Client: My target is ScpB, a subunit of the SMC-Scp complex from Acetilactobacillus jinshanensis. The site spans several helices and the loops beside them, including the C-terminal tail.

The target sequence is: MREDSLVITKCARVEGLLYVTGDTGLTVNQLVSVTSLSKNRIELSLKKLNQRFSNDDDCPFQLLNIHGRYQLITKKALNVDIQRYFKNTHTSILTSAALETLTIIAYNQPVTRIEVDDIRGVNSSVTIEKLLRQKLIKKAGRKKTLGNPIMFKTTDEFLNLFGLKNIKQLPKIKK

My starting minibinder is: NEKKERQKKGFQFMKFLLKYIEVKGKDPSDKEIKKELEEIKKEMKKFAKENGFDKEEFEKFFEELEKALQ

Backbone model:
């Protein structure tokens, strides 16, 4: 018997890694690091995968690219079947951590990362990076305190996601 | 401690809101989707009442939300 790892294609290696990582996904640099393939080879493999997924109606997957982070996800045509399988389970557009961080920003903006961390009790750097890439928050200048840390606020894309005309529509929480 | 408690209420509210928006984006003519939307709406109203949301402000918010999502 031959060793299967020596026979598998570059595209298959990339696809398998995207499958295993699920909704976390991988960047090109992370794929380079794990596979030891060149950046050009990784990018070519991703292009070939995207073409194959799009052209093959028997393929249930598509390739999602959010600002250089690639995920293997199911095609929209499967949404009805997936919803039936997970009856009473709501698919979330945002992870719980992302929604928590976004909420803090929406109610306290403009706010620094450290201020967010203080409220959450955990480091929010990765989550803020994800929200920036999704364009749900943006940089809002620097706070005039020692260190001049960057502040964050919600965007028009946030308003569109939540069906709001302006941020003042969010109901205030008393006590 | 009071700030963290208020933040927990805000987070729970936003979870309901996100859930409502995600379900509303599906086929609104589907009977099961309509039922799910009514259940989420009922839960949001109960949550708001129990957790110190201004009643008039919340009702206005929800009315505007439903118009925006039509």
């Amino acid at each position: 018997m031959r060793e299967d790892s020596l026979v598998i294609t570059k595209c298959a290696r990339v696809e398998g890694l995207l499958y295993v990582t699920g909704d976390t996904g991988l960047t090109v640099n992370q794929l380079v690091s794990v596979t030891s393939l060149s950046k050009n080879r990784i990018e070519l493999s991703l292009k070939k995968l995207n073409q194959r997924f799009s052209n093959d109606d028997d393929c249930p997957f598509q390739l999602l690219n959010i600002h250089g982070r690639y995920q293997l996800i199911t095609k929209k045509a499967l949404n009805v079947d997936i919803q039936r399988y997970f009856k009473n389970t709501h698919t979330s557009i945002l992870t719980s951590a992302a929604l928590e961080t976004l909420t803090i920003i929406a109610y306290n903006q403009p706010v620094t990362r450290i201020e967010v961390d203080d409220i959450r009790g955990v480091n929010s750097s990765v989550t803020i990076e994800k929200l920036l890439r999704q364009k749900l928050i943006k940089k809002a200048g620097r706070k005039k305190t020692l260190g001049n840390p960057i502040m964050f606020k919600t965007t028009d894309e946030f308003l569109n996601l939540f069906g709001l005309k302006n941020i003042k529509q969010l109901p205030k929480i008393k006590k | 401690n009071e700030k963290k408690e208020r933040q927990k209420k805000g987070f729970q509210f936003m979870k309901f809101l996100l859930k409502y928006i995600e379900v509303k984006g599906k086929d609104p003519s589907d009977k099961e989707i309509k039922k799910e939307l009514e259940e989420i709406k009922k839960e949001m109203k109960k949550f708001a009442k129990e957790n110190g949301f201004d009643k008039e402000e919340f009702e206005k918010f929800f009315e505007e939300l439903e118009k925006a999502l039509q």

How do they meet?

Consultant: Binder helix 1 lies against target L99, T103, I104, I119 and F162, while a binder loop and helix 3 meet the tail around P171 and I173. The binder has 70 residues, so any higher number belongs to the target. All structures and outcomes here are computed from predicted complexes, not measured.

Client: The first step swaps M to F at position 14 and E to L at position 22. M14 rests against target L99, T103, F158 and F162, and E22 hydrogen-bonds to the I93 backbone. What happens?

Consultant: The modelled interface deteriorates sharply. The binder cannot be placed reliably, so there are no new contacts to read. A rigid ring may fit poorly where methionine can bend, and leucine's side chain cannot hydrogen-bond, but neither effect is isolated.

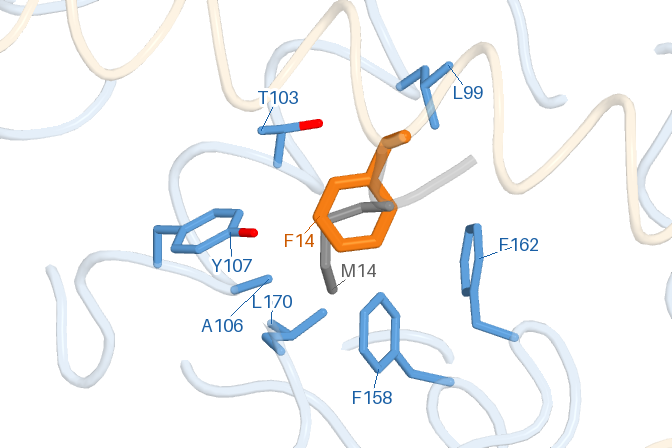
M to F at position 14 near target L99, T103, F158 and F162, with the old side chain gray, the new one orange and target residues blue. Here and below, any dashes link polar atoms that lie close in one sampled model; the text follows the consensus of the predictions, so the two can differ.

Client: What about Q to Y at position 7 with F to M at position 13? Q7 touches target I104 and I119, and F13 touches P171.

Consultant: That is predicted to be very harmful. Y7 adds Y107 and a hydrogen bond to N108, but M13 has no lasting contact, and binder E57 and E64 lose their hydrogen bonds to the tail. Disturbing the tail may outweigh the gains.

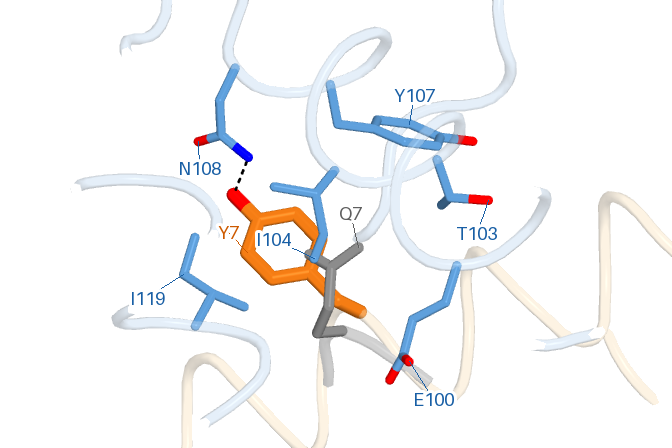
Q to Y at position 7, with target I104, Y107, N108 and I119.

Client: And L to A at position 18 with L to W at position 69? L18 sits against target L94, L99 and F162, while L69 grazes G163.

Consultant: The modelled interface deteriorates. A18 hardly reaches L99 and F162, and W69 still only grazes G163. Alanine probably leaves a hydrophobic patch poorly covered.

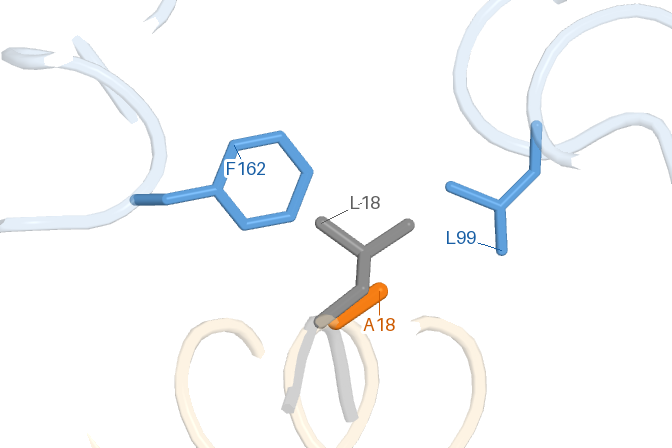
L to A at position 18 beside target L99 and F162, with the old binder overlaid on the new pose.

Client: Take G to Q at position 10 and G to R at position 25. G10 skims target T103, Y107 and I173, and G25 has no regular partner.

Consultant: The modelled interface improves, so this design replaces the start as the reference, the best so far on which steps build. Q10 and binder M14 both settle against Y107, while R25 brushes K87, T91 and L161. Replacing glycines may fill space and steady the helix, though neither swap can take sole credit.

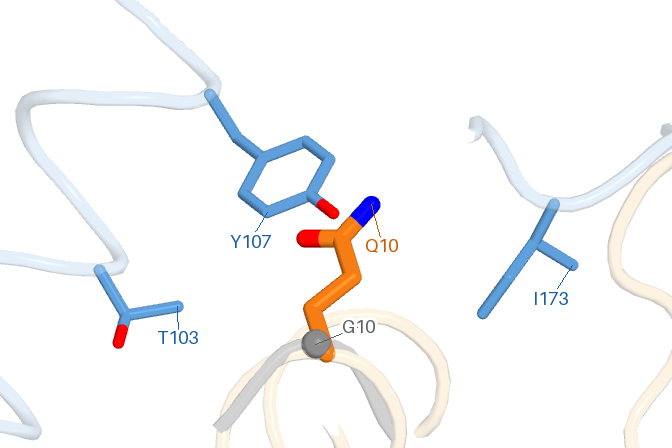
G to Q at position 10, with target T103, Y107 and I173.

Client: How does Q to Y at position 7 fare with F to R at position 61? Q7 touches target I104 and I119, and F61 lies against L164, Q169, L170 and P171.

Consultant: The modelled interface deteriorates greatly. Y7 hydrogen-bonds to E100, but R61 keeps only Q169. A charge probably suits that largely nonpolar patch badly, although tyrosine, now present in two large losses, may share the blame.

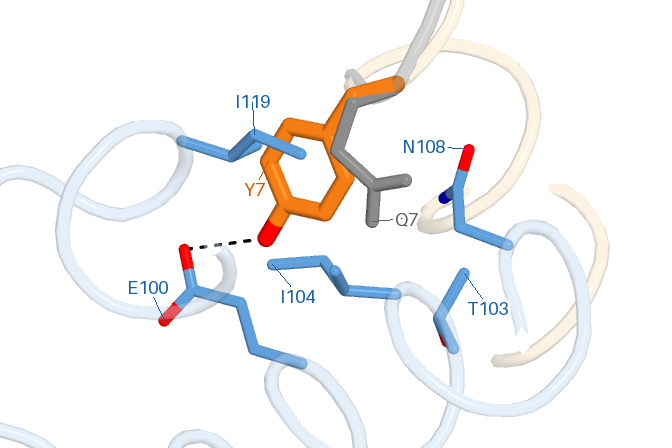
Q to Y at position 7, with target E100, I104 and I119.

Client: Consider Q to F at position 7 and R to W at position 25. Q7 has those same partners, and R25 brushes target K87, T91 and L161.

Consultant: The pair is predicted to be harmless, with no real gain, so the reference stays. F7 adds E100 and T103, W25 finds no stable partner, and binder R6 loses I173. Gains and losses may cancel. A ring at position 7 seems tolerable in itself.

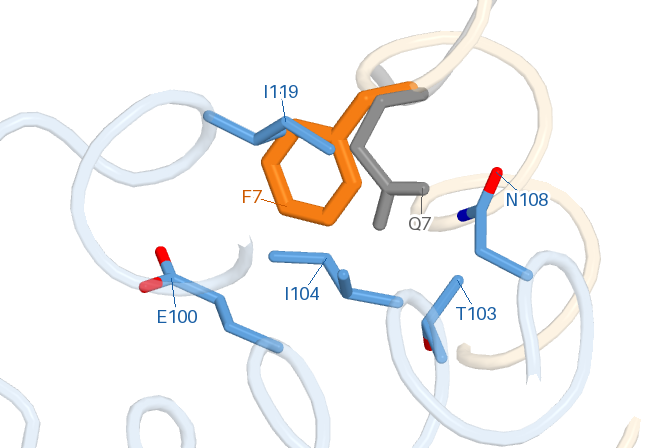
Q to F at position 7, with target E100, T103, I104 and I119.

Client: What of F to Y at position 13 and E to R at position 57? F13 touches target P171, and E57 hydrogen-bonds to the K172 backbone.

Consultant: Together they are predicted to be very harmful. Y13 keeps P171, R57 bonds instead to the K168 and L170 backbones, and binder F61 loses Q169. The added hydroxyl may be costly to bury, or arginine may suit the lysine-rich tail poorly.

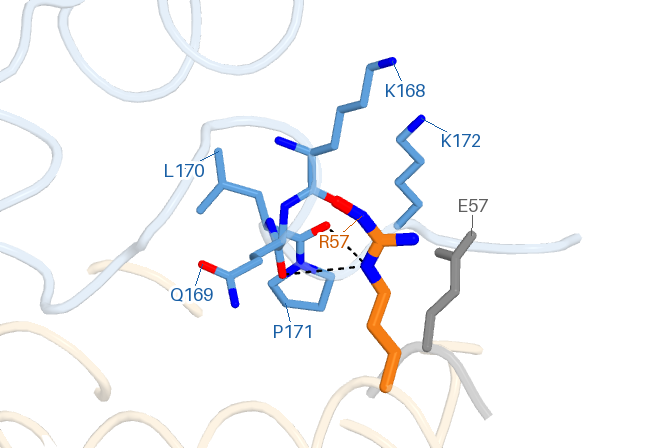
E to R at position 57, with target K168, L170 and K172.

Client: Next is F to L at position 11 with D to E at position 54. F11 covers target L99 and E100, while D54 touches K174 and pairs backbones with K172.

Consultant: Here the modelled interface deteriorates. L11 keeps both partners and E54 forms a salt bridge with K174, but positions 54 and 57 lose their bonds to K172, and binder M14 leaves L99. The salt bridge apparently cannot repay those losses.

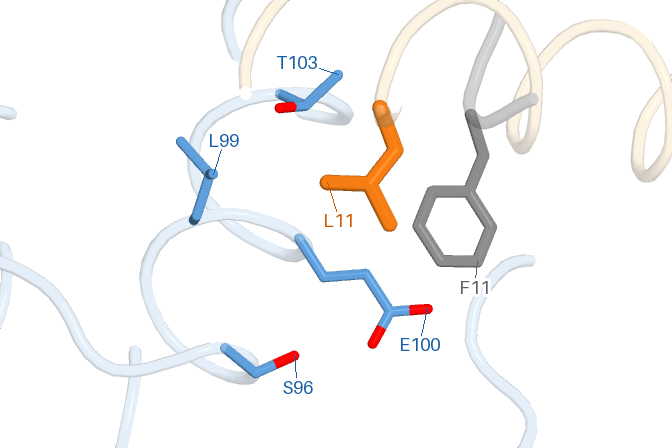
F to L at position 11, with target S96, L99 and E100.

Client: And Q to V at position 10 with F to R at position 11? Q10 leans on target Y107, and F11 on L99 and E100.

Consultant: The modelled interface deteriorates steeply. V10 reaches T103, Y107 and I173, while R11 hydrogen-bonds to S96 and keeps E100 but gives up L99. Binder Q7 also loses I104, and L65 loses G163. Removing the ring from hydrophobic L99 is a plausible cause.

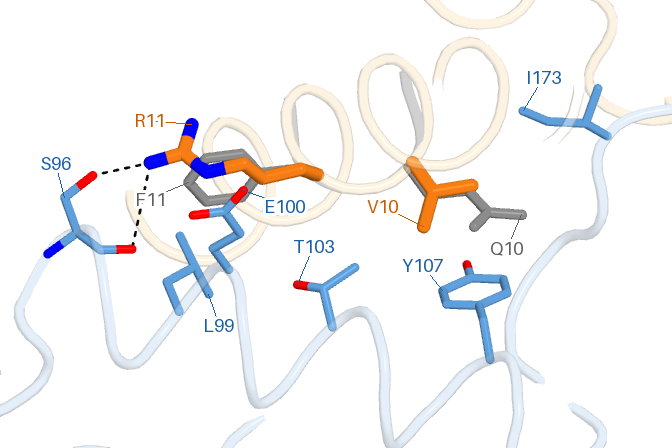
F to R at position 11 and Q to V at position 10, with target S96, L99, E100 and Y107.

Client: Suppose we swap F to W at position 53 and E to P at position 57. F53 contacts target P171 and I173, and E57 bonds to the K172 backbone.

Consultant: The modelled interface is essentially unchanged. W53 keeps only P171 and P57 has no lasting contact, while binder Q10 picks up I173. The E57 bond appears dispensable here.

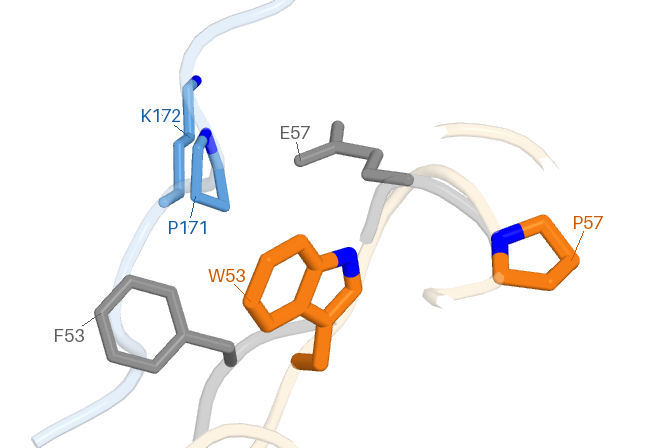
F to W at position 53 and E to P at position 57 near target P171 and K172, with the old binder overlaid on the new pose.

Client: What about N to L at position 51 and E to L at position 57? N51 grazes target I173, and E57 has its K172 bond.

Consultant: This is predicted to be harmless, but is not carried forward. L51 meets P171 and pairs backbones with I173, while L57 skims K174. Binder G52 loses its backbone bond to K174, so one hold on the tail may simply replace another.

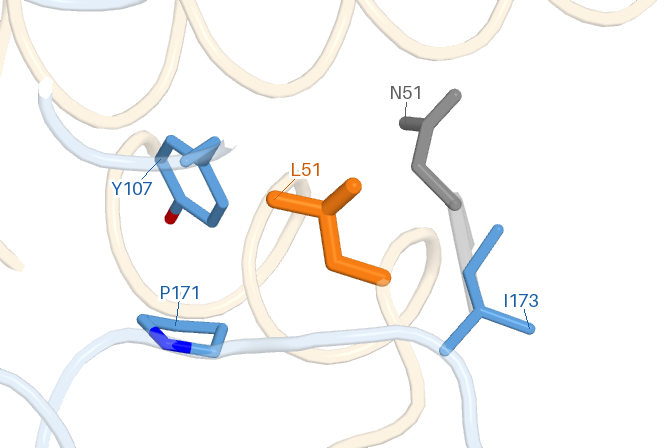
N to L at position 51 near target P171 and I173, with the old binder overlaid on the new pose.

Client: Now K to R at position 4 and F to L at position 61. K4 just reaches target D118 and I119, and F61 lies against L164, Q169, L170 and P171.

Consultant: The pair is predicted to be helpful, and both swaps enter the reference. R4 hydrogen-bonds to the R120 backbone, while L61 only brushes L164, Q169 and P171. Binder M14 and L18 leave L99 and gain L170 and L161 respectively. The new bond or the shifted packing could explain the gain.

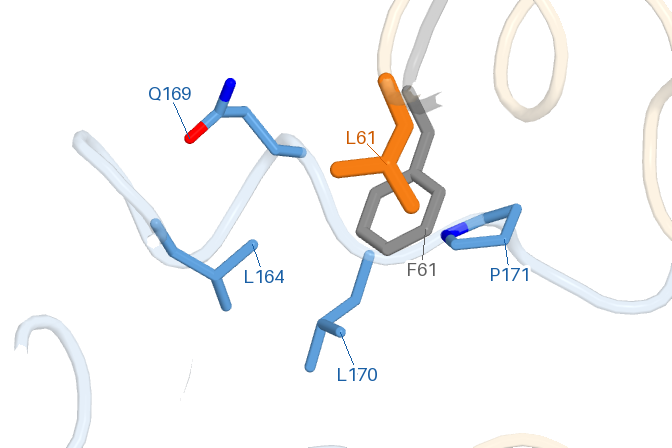
F to L at position 61, with target L164, Q169, L170 and P171.

Client: How about F to L at position 11 with M to F at position 14? F11 now touches target S96, L99 and E100, and M14 sits among T103, Y107, F158, F162 and L170.

Consultant: The modelled interface deteriorates severely. L11 loses S96, F14 adds A106, and binder R25 loses a bond to the L161 backbone, though R4 gains a salt bridge with E100. The ring may wedge the helix out of position. Both swaps appear in earlier losses, but never alone.

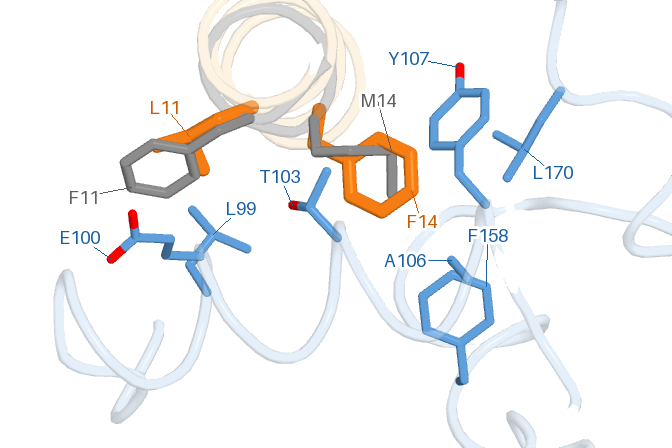
M to F at position 14 and F to L at position 11, with target L99, T103, A106 and F158.

Client: And E to D at position 36 with N to Q at position 51? E36 has no regular target partner, and N51 grazes I173.

Consultant: The modelled interface holds level. D36 finds no partner and Q51 still grazes I173, as seems reasonable for conservative swaps outside the main contact area.

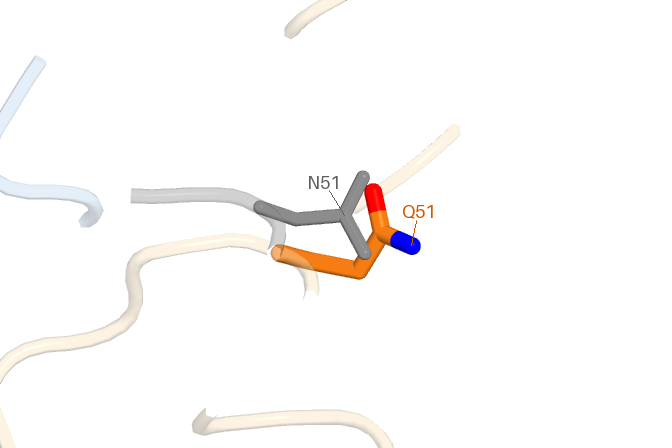
N to Q at position 51, with no target residue near enough to draw.

Client: What about R to N at position 6 and F to M at position 53? R6 skims target I173 and K175, and F53 rests on P171 and I173.

Consultant: That is predicted to be harmful. Both new residues keep the same partners, and binder Q10 and L61 even gain packing on the tail, so the contacts do not explain the loss.

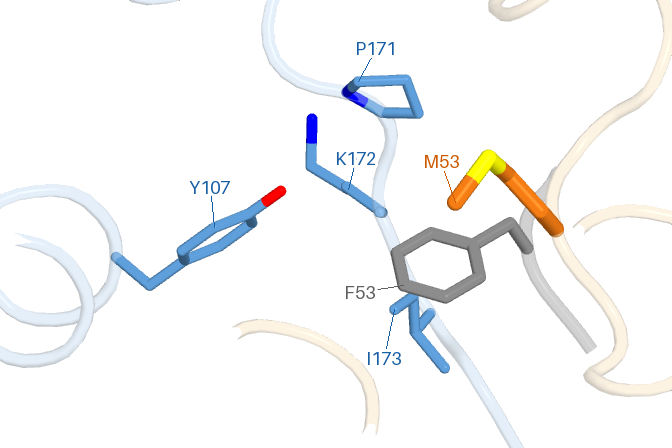
F to M at position 53, with target P171 and I173.

Client: Which design comes out best?

Consultant: The reference carrying R4, Q10, R25 and L61, whose modelled interface is confidently predicted and greatly improved over the start.

Its sequence is: NEKRERQKKQFQFMKFLLKYIEVKRKDPSDKEIKKELEEIKKEMKKFAKENGFDKEEFEKLFEELEKALQ

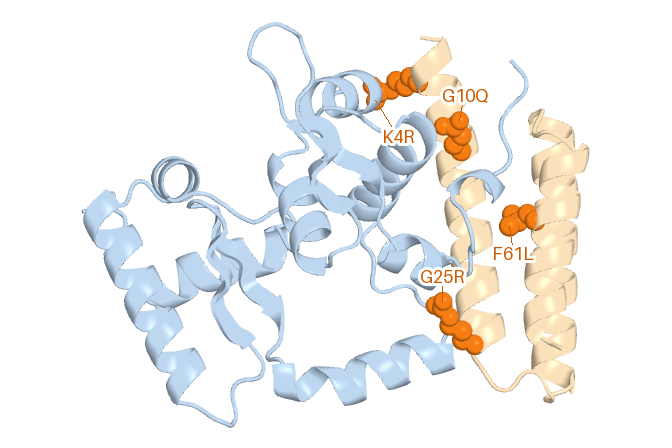
The whole final complex, with the target pale blue, the binder pale orange and side chains that differ from the start as orange spheres.

Client: So what does this target want from a binder?

Consultant: Swaps come in pairs, so single-position lessons are inferences. The predictions favor a hydrophobic face on helix 1: F11 on target L99, F13 on P171, flexible M14 among T103, Y107, F158 and F162, and L17, L18 and I21 on F162. Around it they favor long polar side chains, with Q10 against Y107 and R4 and R25 bonding to target backbone. Along the tail, F53 covers P171 and I173 between backbone bonds from G52 and D54.

Binder positions 36 and 51 look tolerant, and 57 accepts leucine or proline. The predictions disfavor designs with tyrosine at 7 or 13, methionine at 13, leucine or arginine at 11, phenylalanine at 14, alanine at 18, arginine at 57 or 61, or N6 together with M53.